# Side-chain swaps in a nanobody against a nuclear transport factor 2 family protein

The target is a nuclear transport factor 2 family protein from Roseobacteraceae: MTATLKDVIAEKSRQFEADFAAGDVAALVEGYYTADPVVIGQGIGTFTGPDGASAYFLGAVQDMKTAQLSTTSVQHEGSSAIETGRVVLTPRAGGAGDIHLAYVVVWQNGEDGWKVHMDYFMPAAA

The starting nanobody, numbered sequentially along its chain: QVQLQESGGGLVQPGGSLRLSCAASGTTIVINNMGWYRQAPGKERELVASIFLSTFIKYAESVEGRFTISRDNVKNTLYLQMNSLKPEDTAMYYCRDNTYDSWGQGTQVTVSS

Modelled complex:
Amino acid sequence: MTATLKDVIAEKSRQFEADFAAGDVAALVEGYYTADPVVIGQGIGTFTGPDGASAYFLGAVQDMKTAQLSTTSVQHEGSSAIETGRVVLTPRAGGAGDIHLAYVVVWQNGEDGWKVHMDYFMPAAA
Amino acid sequence: QVQLQESGGGLVQPGGSLRLSCAASGTTIVINNMGWYRQAPGKERELVASIFLSTFIKYAESVEGRFTISRDNVKNTLYLQMNSLKPEDTAMYYCRDNTYDSWGQGTQVTVSS
Repeated sequence: MTATLKDVIAEKSRQFEADFAAGDVAALVEGYYTADPVVIGQGIGTFTGPDGASAYFLGAVQDMKTAQLSTTSVQHEGSSAIETGRVVLTPRAGGAGDIHLAYVVVWQNGEDGWKVHMDYFMPAAA
Repeated sequence: QVQLQESGGGLVQPGGSLRLSCAASGTTIVINNMGWYRQAPGKERELVASIFLSTFIKYAESVEGRFTISRDNVKNTLYLQMNSLKPEDTAMYYCRDNTYDSWGQGTQVTVSS
């Protein structure tokens, strides 16, 4: 079960990365998040629901070219899981260098499969 | 360590314009909640404008329509364009990285005939 969930998370992360790079916020939010997500940026704010998540990612894809996700850990508990990981964001503006974030996300397994319900991200060292 | 250095303040007549700059090092400001604050003598420090990404911009009611916050992600620099300046805009202006809770040293803006 954990190996299967790790495979699902990897697949979802690759799809997230592709949707992000294409600037396809509708696909990103619908495919990655539950119907009523909470996205929290440390020192930034809280973005609730699909509209809140969409507003955040519309801004993010305007300023960032790509996002690369890598999982650090997954702890599976029934129909929920906690994933910790890292994001490397590549800005569209050259010369700024890549941005490193850490995240903690809560996955839920519902009728549409595994999706992220809570997403907390914070600055990280490279 | 985040370091913020403001510049561009000065003395200007009512109705004039100034552009403040805040050069940042030790962080990449494009992903941070960045802001301009001001403090007039005898008053508390107040938010003037803030920006997060290209799409989340806030202004104090007293400056809306006259001031514009922006950033240059290549130069890693935050700006405040201040137009139609009034005597009540006289204050020390501070750049803040709200994400790291770091402040610059400030730059004085004085609006006087």

Every structure and binding outcome here is predicted by computation, and none is measured.

## V30→L + S54→G + T55→V

Q: In the binder, CDR1's V30 rests against target D63 and M64, while in CDR2, S54 hydrogen-bonds to target D63 and T55 touches target G59. Could V30→L + S54→G + T55→V strengthen binding?

A: No, predicted binding falls sharply, and the mutant has no reliable docked position. Glycine removes the hydroxyl that bonds to D63, a plausible cause, though the swaps cannot be separated.

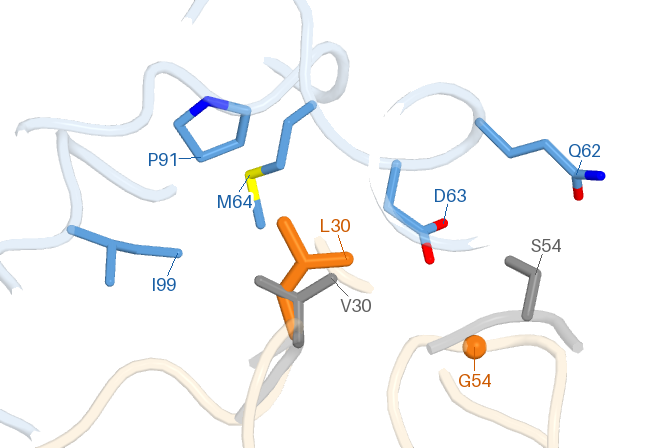
V30→L + S54→G laid onto the earlier pose, with old side chains gray, new ones orange, and target Q62, D63, M64, P91 and I99 blue. Each close-up shows one of several predicted models, with close polar atoms joined by dashes; a bond that most other predictions lack is treated as absent in the text.

## L53→R

Q: CDR2's L53 lies against the target helix at Y56, G59, A60 and D63. What happens to binding with L53→R?

A: It is predicted to drop steeply, and no convincing pose emerges. Despite the acidic D63 nearby, a long, charged arginine probably fits poorly where leucine covers a largely nonpolar helix face.

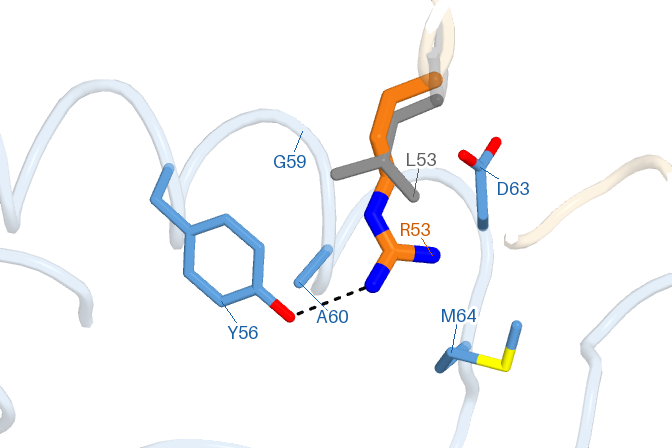
L53→R with target Y56, G59, A60, D63 and M64.

## T28→L + T55→M + T99→L

Q: Binder T28 in CDR1 touches target I99, binder T55 meets target G59, and CDR3's T99 hydrogen-bonds to the backbone of target G43. Is T28→L + T55→M + T99→L harmful or helpful?

A: Very harmful, by prediction, leaving the binder's placement uncertain. Each threonine becomes a larger nonpolar residue, so crowding is possible at any of these sites.

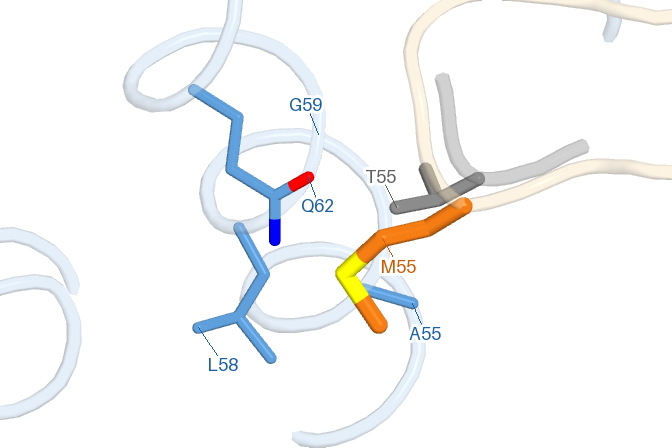
T55→M with target A55, L58, G59 and Q62.

## T99→V

Q: Binder T99 makes that hydrogen bond to target G43, and valine has a similar shape with a methyl replacing the hydroxyl. Does the T99→V mutant bind less or more tightly than the start?

A: More tightly, as modelled, and it becomes the current lead. V99 nestles against target G43, I44 and P123. This nonpolar packing apparently outweighs losing both the hydrogen bond and a contact between framework V74 and target A93.

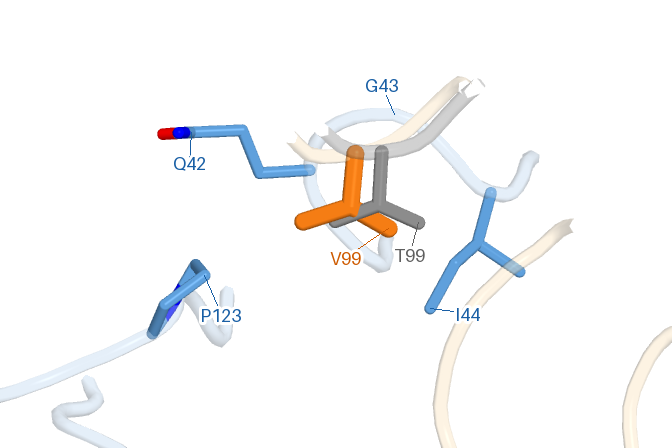
T99→V with target Q42, G43, I44 and P123.

## V30→F + S54→H

Q: Binder V30 touches target D63 and M64, and binder S54 bonds to D63 through both backbone and side chain. Is V30→F + S54→H bad news for binding?

A: Yes, the prediction is far worse, with no dependable pose. Two bulky rings near D63 may disrupt its hydrogen bonds, although either swap could be responsible.

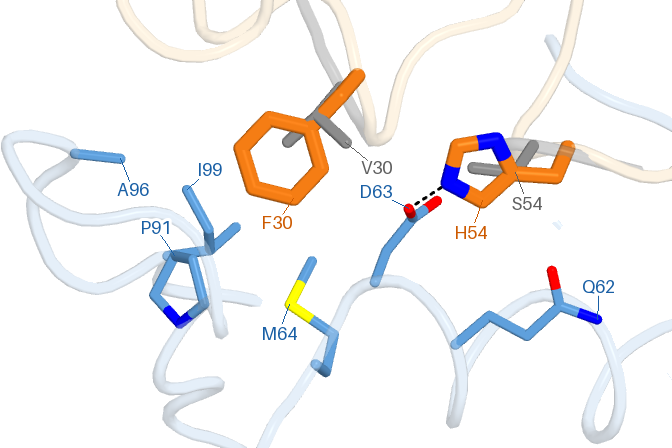
V30→F + S54→H with target Q62, D63, M64, P91, A96 and I99.

## V30→I + N32→D

Q: In CDR1, V30 contacts target D63 and M64, while N32 has no lasting target partner. Suppose V30→I + N32→D is present. Is this a poorer binder?

A: No, it is predicted to be a better one, and both swaps join the current lead. I30 keeps valine's contacts and also reaches target I99, while D32 stays unengaged. The extra carbon may improve packing, but an indirect effect of the aspartate is also possible.

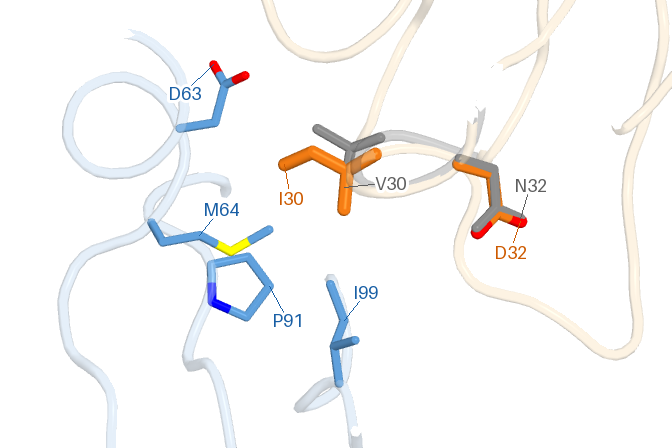
V30→I + N32→D with target D63, M64, P91 and I99.

## S54→G + F56→L

Q: In CDR2, S54 bonds to target D63, and F56 leans on target F47, A55 and Y56. Could S54→G + F56→L boost binding?

A: No, computed binding is much weaker, and the complex cannot be placed with confidence. Losing the serine hydroxyl, the ring that meets the target's aromatics, or both, probably loosens CDR2's hold.

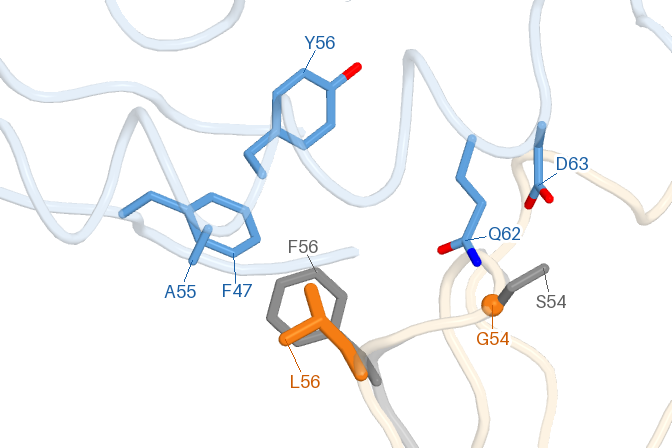
S54→G + F56→L with target F47, A55, Y56, Q62 and D63.

## T55→Y

Q: Binder T55 sits against G59 on the target helix. What does T55→Y do to binding?

A: Predicted binding decreases greatly. Tyrosine touches target L58 as well as G59, but binder I31 loses target L89 and binder V99 loses target I44. The large ring may shift the binder, gaining a local contact at the expense of packing elsewhere.

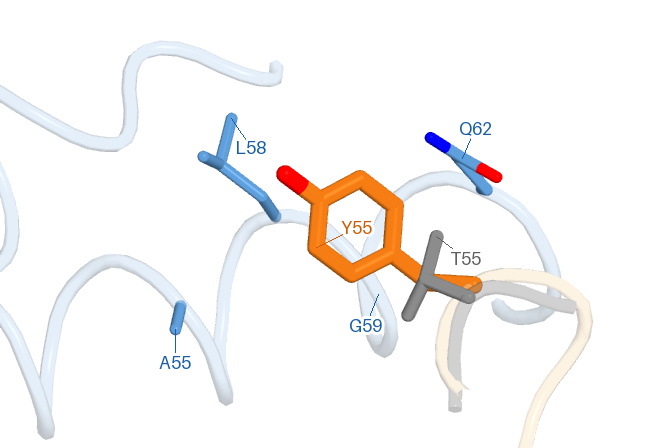
T55→Y with target A55, L58, G59 and Q62.

## N33→A + F52→I

Q: CDR1's N33 touches target I44, and CDR2's F52 contacts target I44, F47 and Y56. Does N33→A + F52→I harm or help the complex?

A: It helps, according to the prediction, and both swaps enter the current lead. A33 only grazes target G43 and I44, I52 keeps just I44, and binder L53 loses target D63. However, binder I30 gains target P91, binder I31 gains target L101, and CDR3's N98 hydrogen-bonds to the target G43 backbone. Smaller side chains may let the neighbouring loops settle closer, though neither swap can be credited alone.

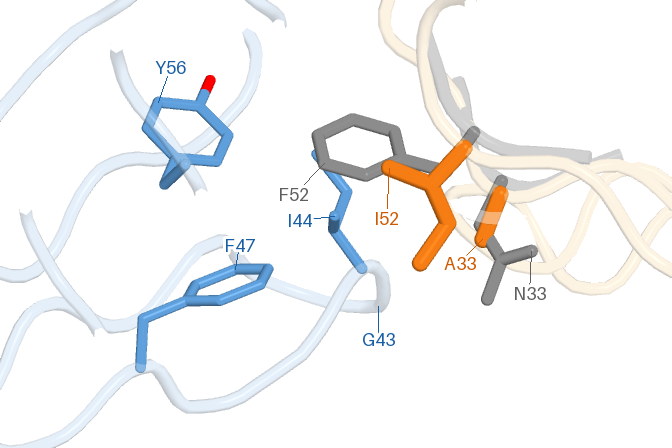
N33→A + F52→I with target G43, I44, F47 and Y56.

## Y100→D

Q: CDR3's Y100 rests on target P123. Does the Y100→D mutant bind less or more tightly than the current lead?

A: Far less tightly, as computed. Aspartate finds no stable contact, binder V99 also loses P123, and binder I31 loses target L89. Aromatic rings pack well against proline, and a short, charged side chain probably cannot supply that support.

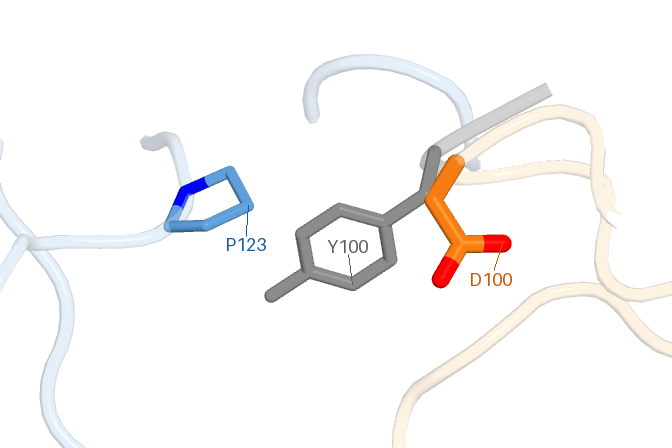
Y100→D with target P123.

## L53→F + S54→N + Y100→V

Q: Binder L53 now covers target Y56, G59 and A60, while binder S54 and Y100 engage target D63 and P123, respectively. Does L53→F + S54→N + Y100→V spell trouble?

A: Yes, a large loss of binding is predicted. F53 adds target D63 and binder I30 picks up target I99, but N54 merely brushes D63, and V100 holds no contact. The salt bridge from framework R71 to D63 also disappears. Extra packing seemingly cannot make up for the weakened hold on D63 and P123.

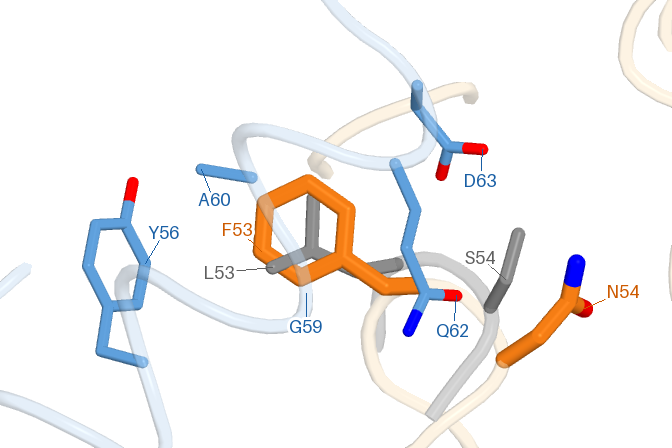
L53→F + S54→N with target Y56, G59, A60, Q62 and D63.

## I30→V + I52→F + V99→T

Q: The binder's I30 touches target D63, M64 and P91, its I52 touches target I44, and its V99 meets target G43, I44 and P123. Suppose I30→V + I52→F + V99→T restores the starting residues. Is the binder poorer?

A: Yes, far poorer in the prediction. V30 contacts target M64 and I99, F52 regains target F47 and Y56, and binder A33 and L53 gain target I44 and D63, respectively. Yet T99 keeps only P123, and binder I31 loses target L101. Threonine is a reasonable suspect, since the opposite swap helps on its own, but the others may contribute.

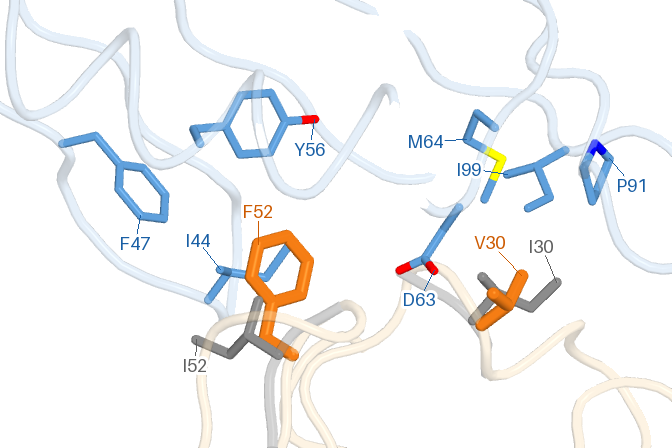
I30→V + I52→F with target I44, F47, Y56, D63, M64, P91 and I99.

## I52→V + L53→I

Q: Binder I52 meets target I44, and binder L53 spans target Y56, G59 and A60. Could I52→V + L53→I tighten binding?

A: No, it is expected to weaken binding greatly. V52 hardly reaches I44, and I53 loses A60. Both remain nonpolar, which suggests that length and branching matter here too.

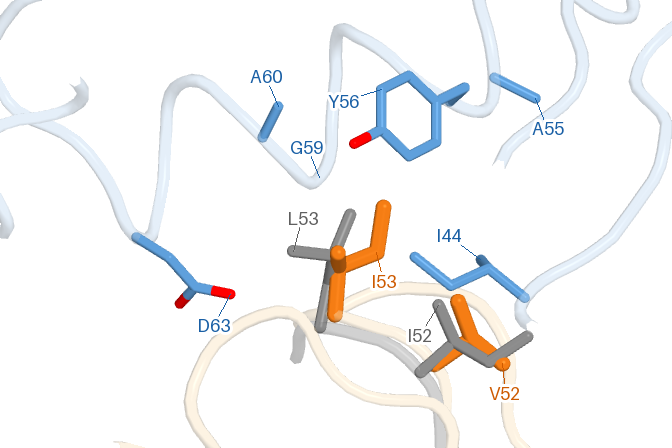
I52→V + L53→I with target I44, A55, Y56, G59, A60 and D63.

## I31→F

Q: CDR1's I31 sits against the target strand residues L89, I99 and L101. What happens to binding with I31→F?

A: Predicted binding stays about level, so the current lead keeps isoleucine. F31 adds target I44, M64 and F121, while binder A33 and L53 gain target I44 and D63, respectively. The ring appears to fit, and the contacts do not explain why it brings no gain.

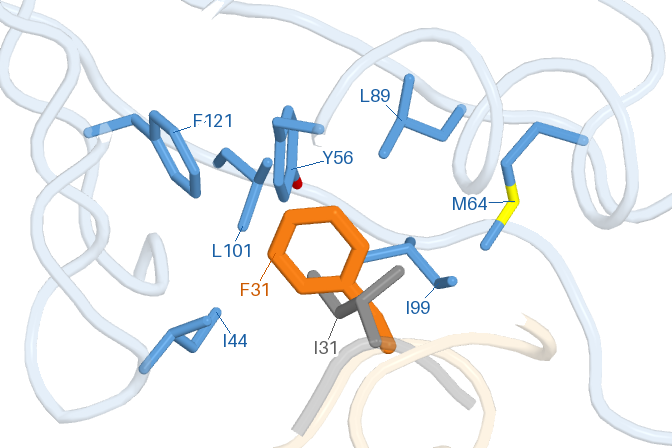
I31→F with target I44, Y56, M64, L89, I99, L101 and F121.

## A33→F + I52→D

Q: Binder A33 skims target G43 and I44, and binder I52 rests on that same I44. Is A33→F + I52→D harmful or helpful?

A: Strongly harmful, as modelled, with no trustworthy pose. Phenylalanine may overfill the space at position 33, and aspartate may pay a price for burying its charge beside I44.

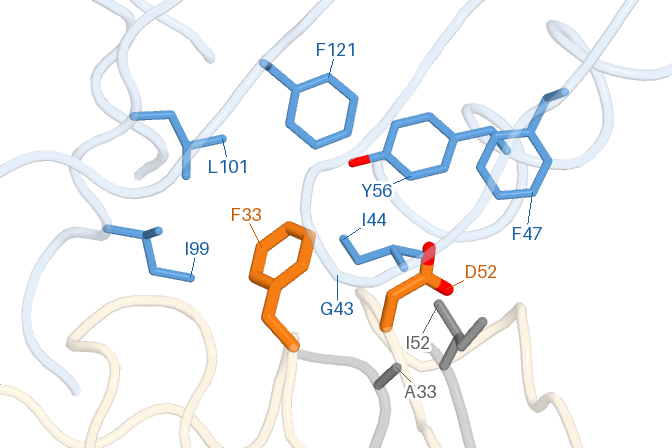
A33→F + I52→D with target G43, I44, F47, Y56, I99, L101 and F121.

## I30→S + I31→F + I52→F

Q: The binder's I30 contacts target D63, M64 and P91, its I31 contacts target L89, I99 and L101, and its I52 contacts target I44. Does I30→S + I31→F + I52→F bind less or more tightly than the current lead?

A: More tightly, by prediction, and all three swaps are kept. S30 only lightly meets target M64, P91 and I99. F31 adds target Y56, M64 and F121, and F52 adds target F47 and Y56. Binder T28 now touches target A96 and hydrogen-bonds to its backbone, and binder A33 gains target I44, though binder L53 loses target Y56.

Neither phenylalanine comes with a gain in its earlier mutant. Perhaps the small serine lets CDR1 settle, or the two rings work together around Y56, but no mutant separates these ideas.

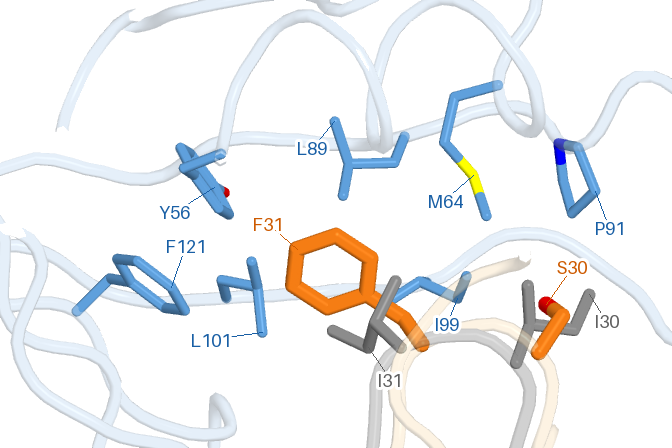
I30→S + I31→F with target Y56, M64, L89, P91, I99, L101 and F121.

## What this target wants from a binder

That last mutant is the best design overall. It carries V30→S + I31→F + N32→D + N33→A + T99→V relative to the start and is predicted to bind far better, with a confidently modelled interface.

Its sequence: QVQLQESGGGLVQPGGSLRLSCAASGTTISFDAMGWYRQAPGKERELVASIFLSTFIKYAESVEGRFTISRDNVKNTLYLQMNSLKPEDTAMYYCRDNVYDSWGQGTQVTVSS

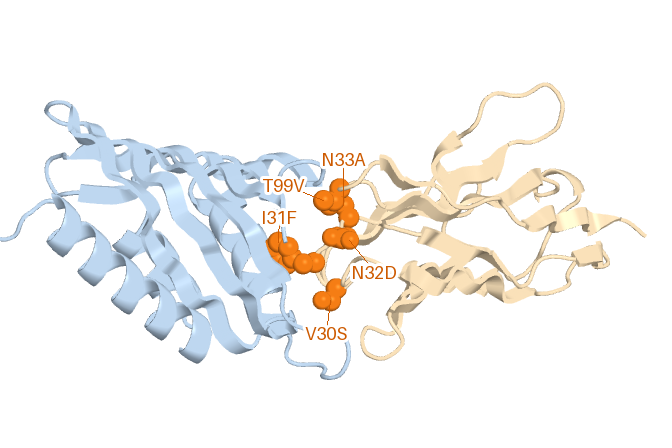
The whole final complex, with the target pale blue, the binder pale orange, and side chains that differ from the start as orange spheres.

The predictions favor broad nonpolar packing with a polar anchor at target D63, held by binder S54 and R71. Along the target helix and neighbouring F47, they favor leucine at binder position 53, a compact threonine at 55 and phenylalanine at 56. Phenylalanines at binder 31 and 52 cover the target's hydrophobic strand residues and Y56, and do best together, alongside small residues at 30 and 33. In CDR3, valine at 99 and tyrosine at 100 suit the patch around target I44 and P123, while binder T28 and N98 add hydrogen bonds to target loop backbones.

The predictions argue against arginine at binder 53, tyrosine at 55 and aspartate at 100, each tested alone. They also disfavor replacing S54, or pairing bulk at 33 with charge at 52, although that evidence comes only from combined swaps. Extra contacts at one position are a poor guide to predicted binding unless the rest of the interface holds.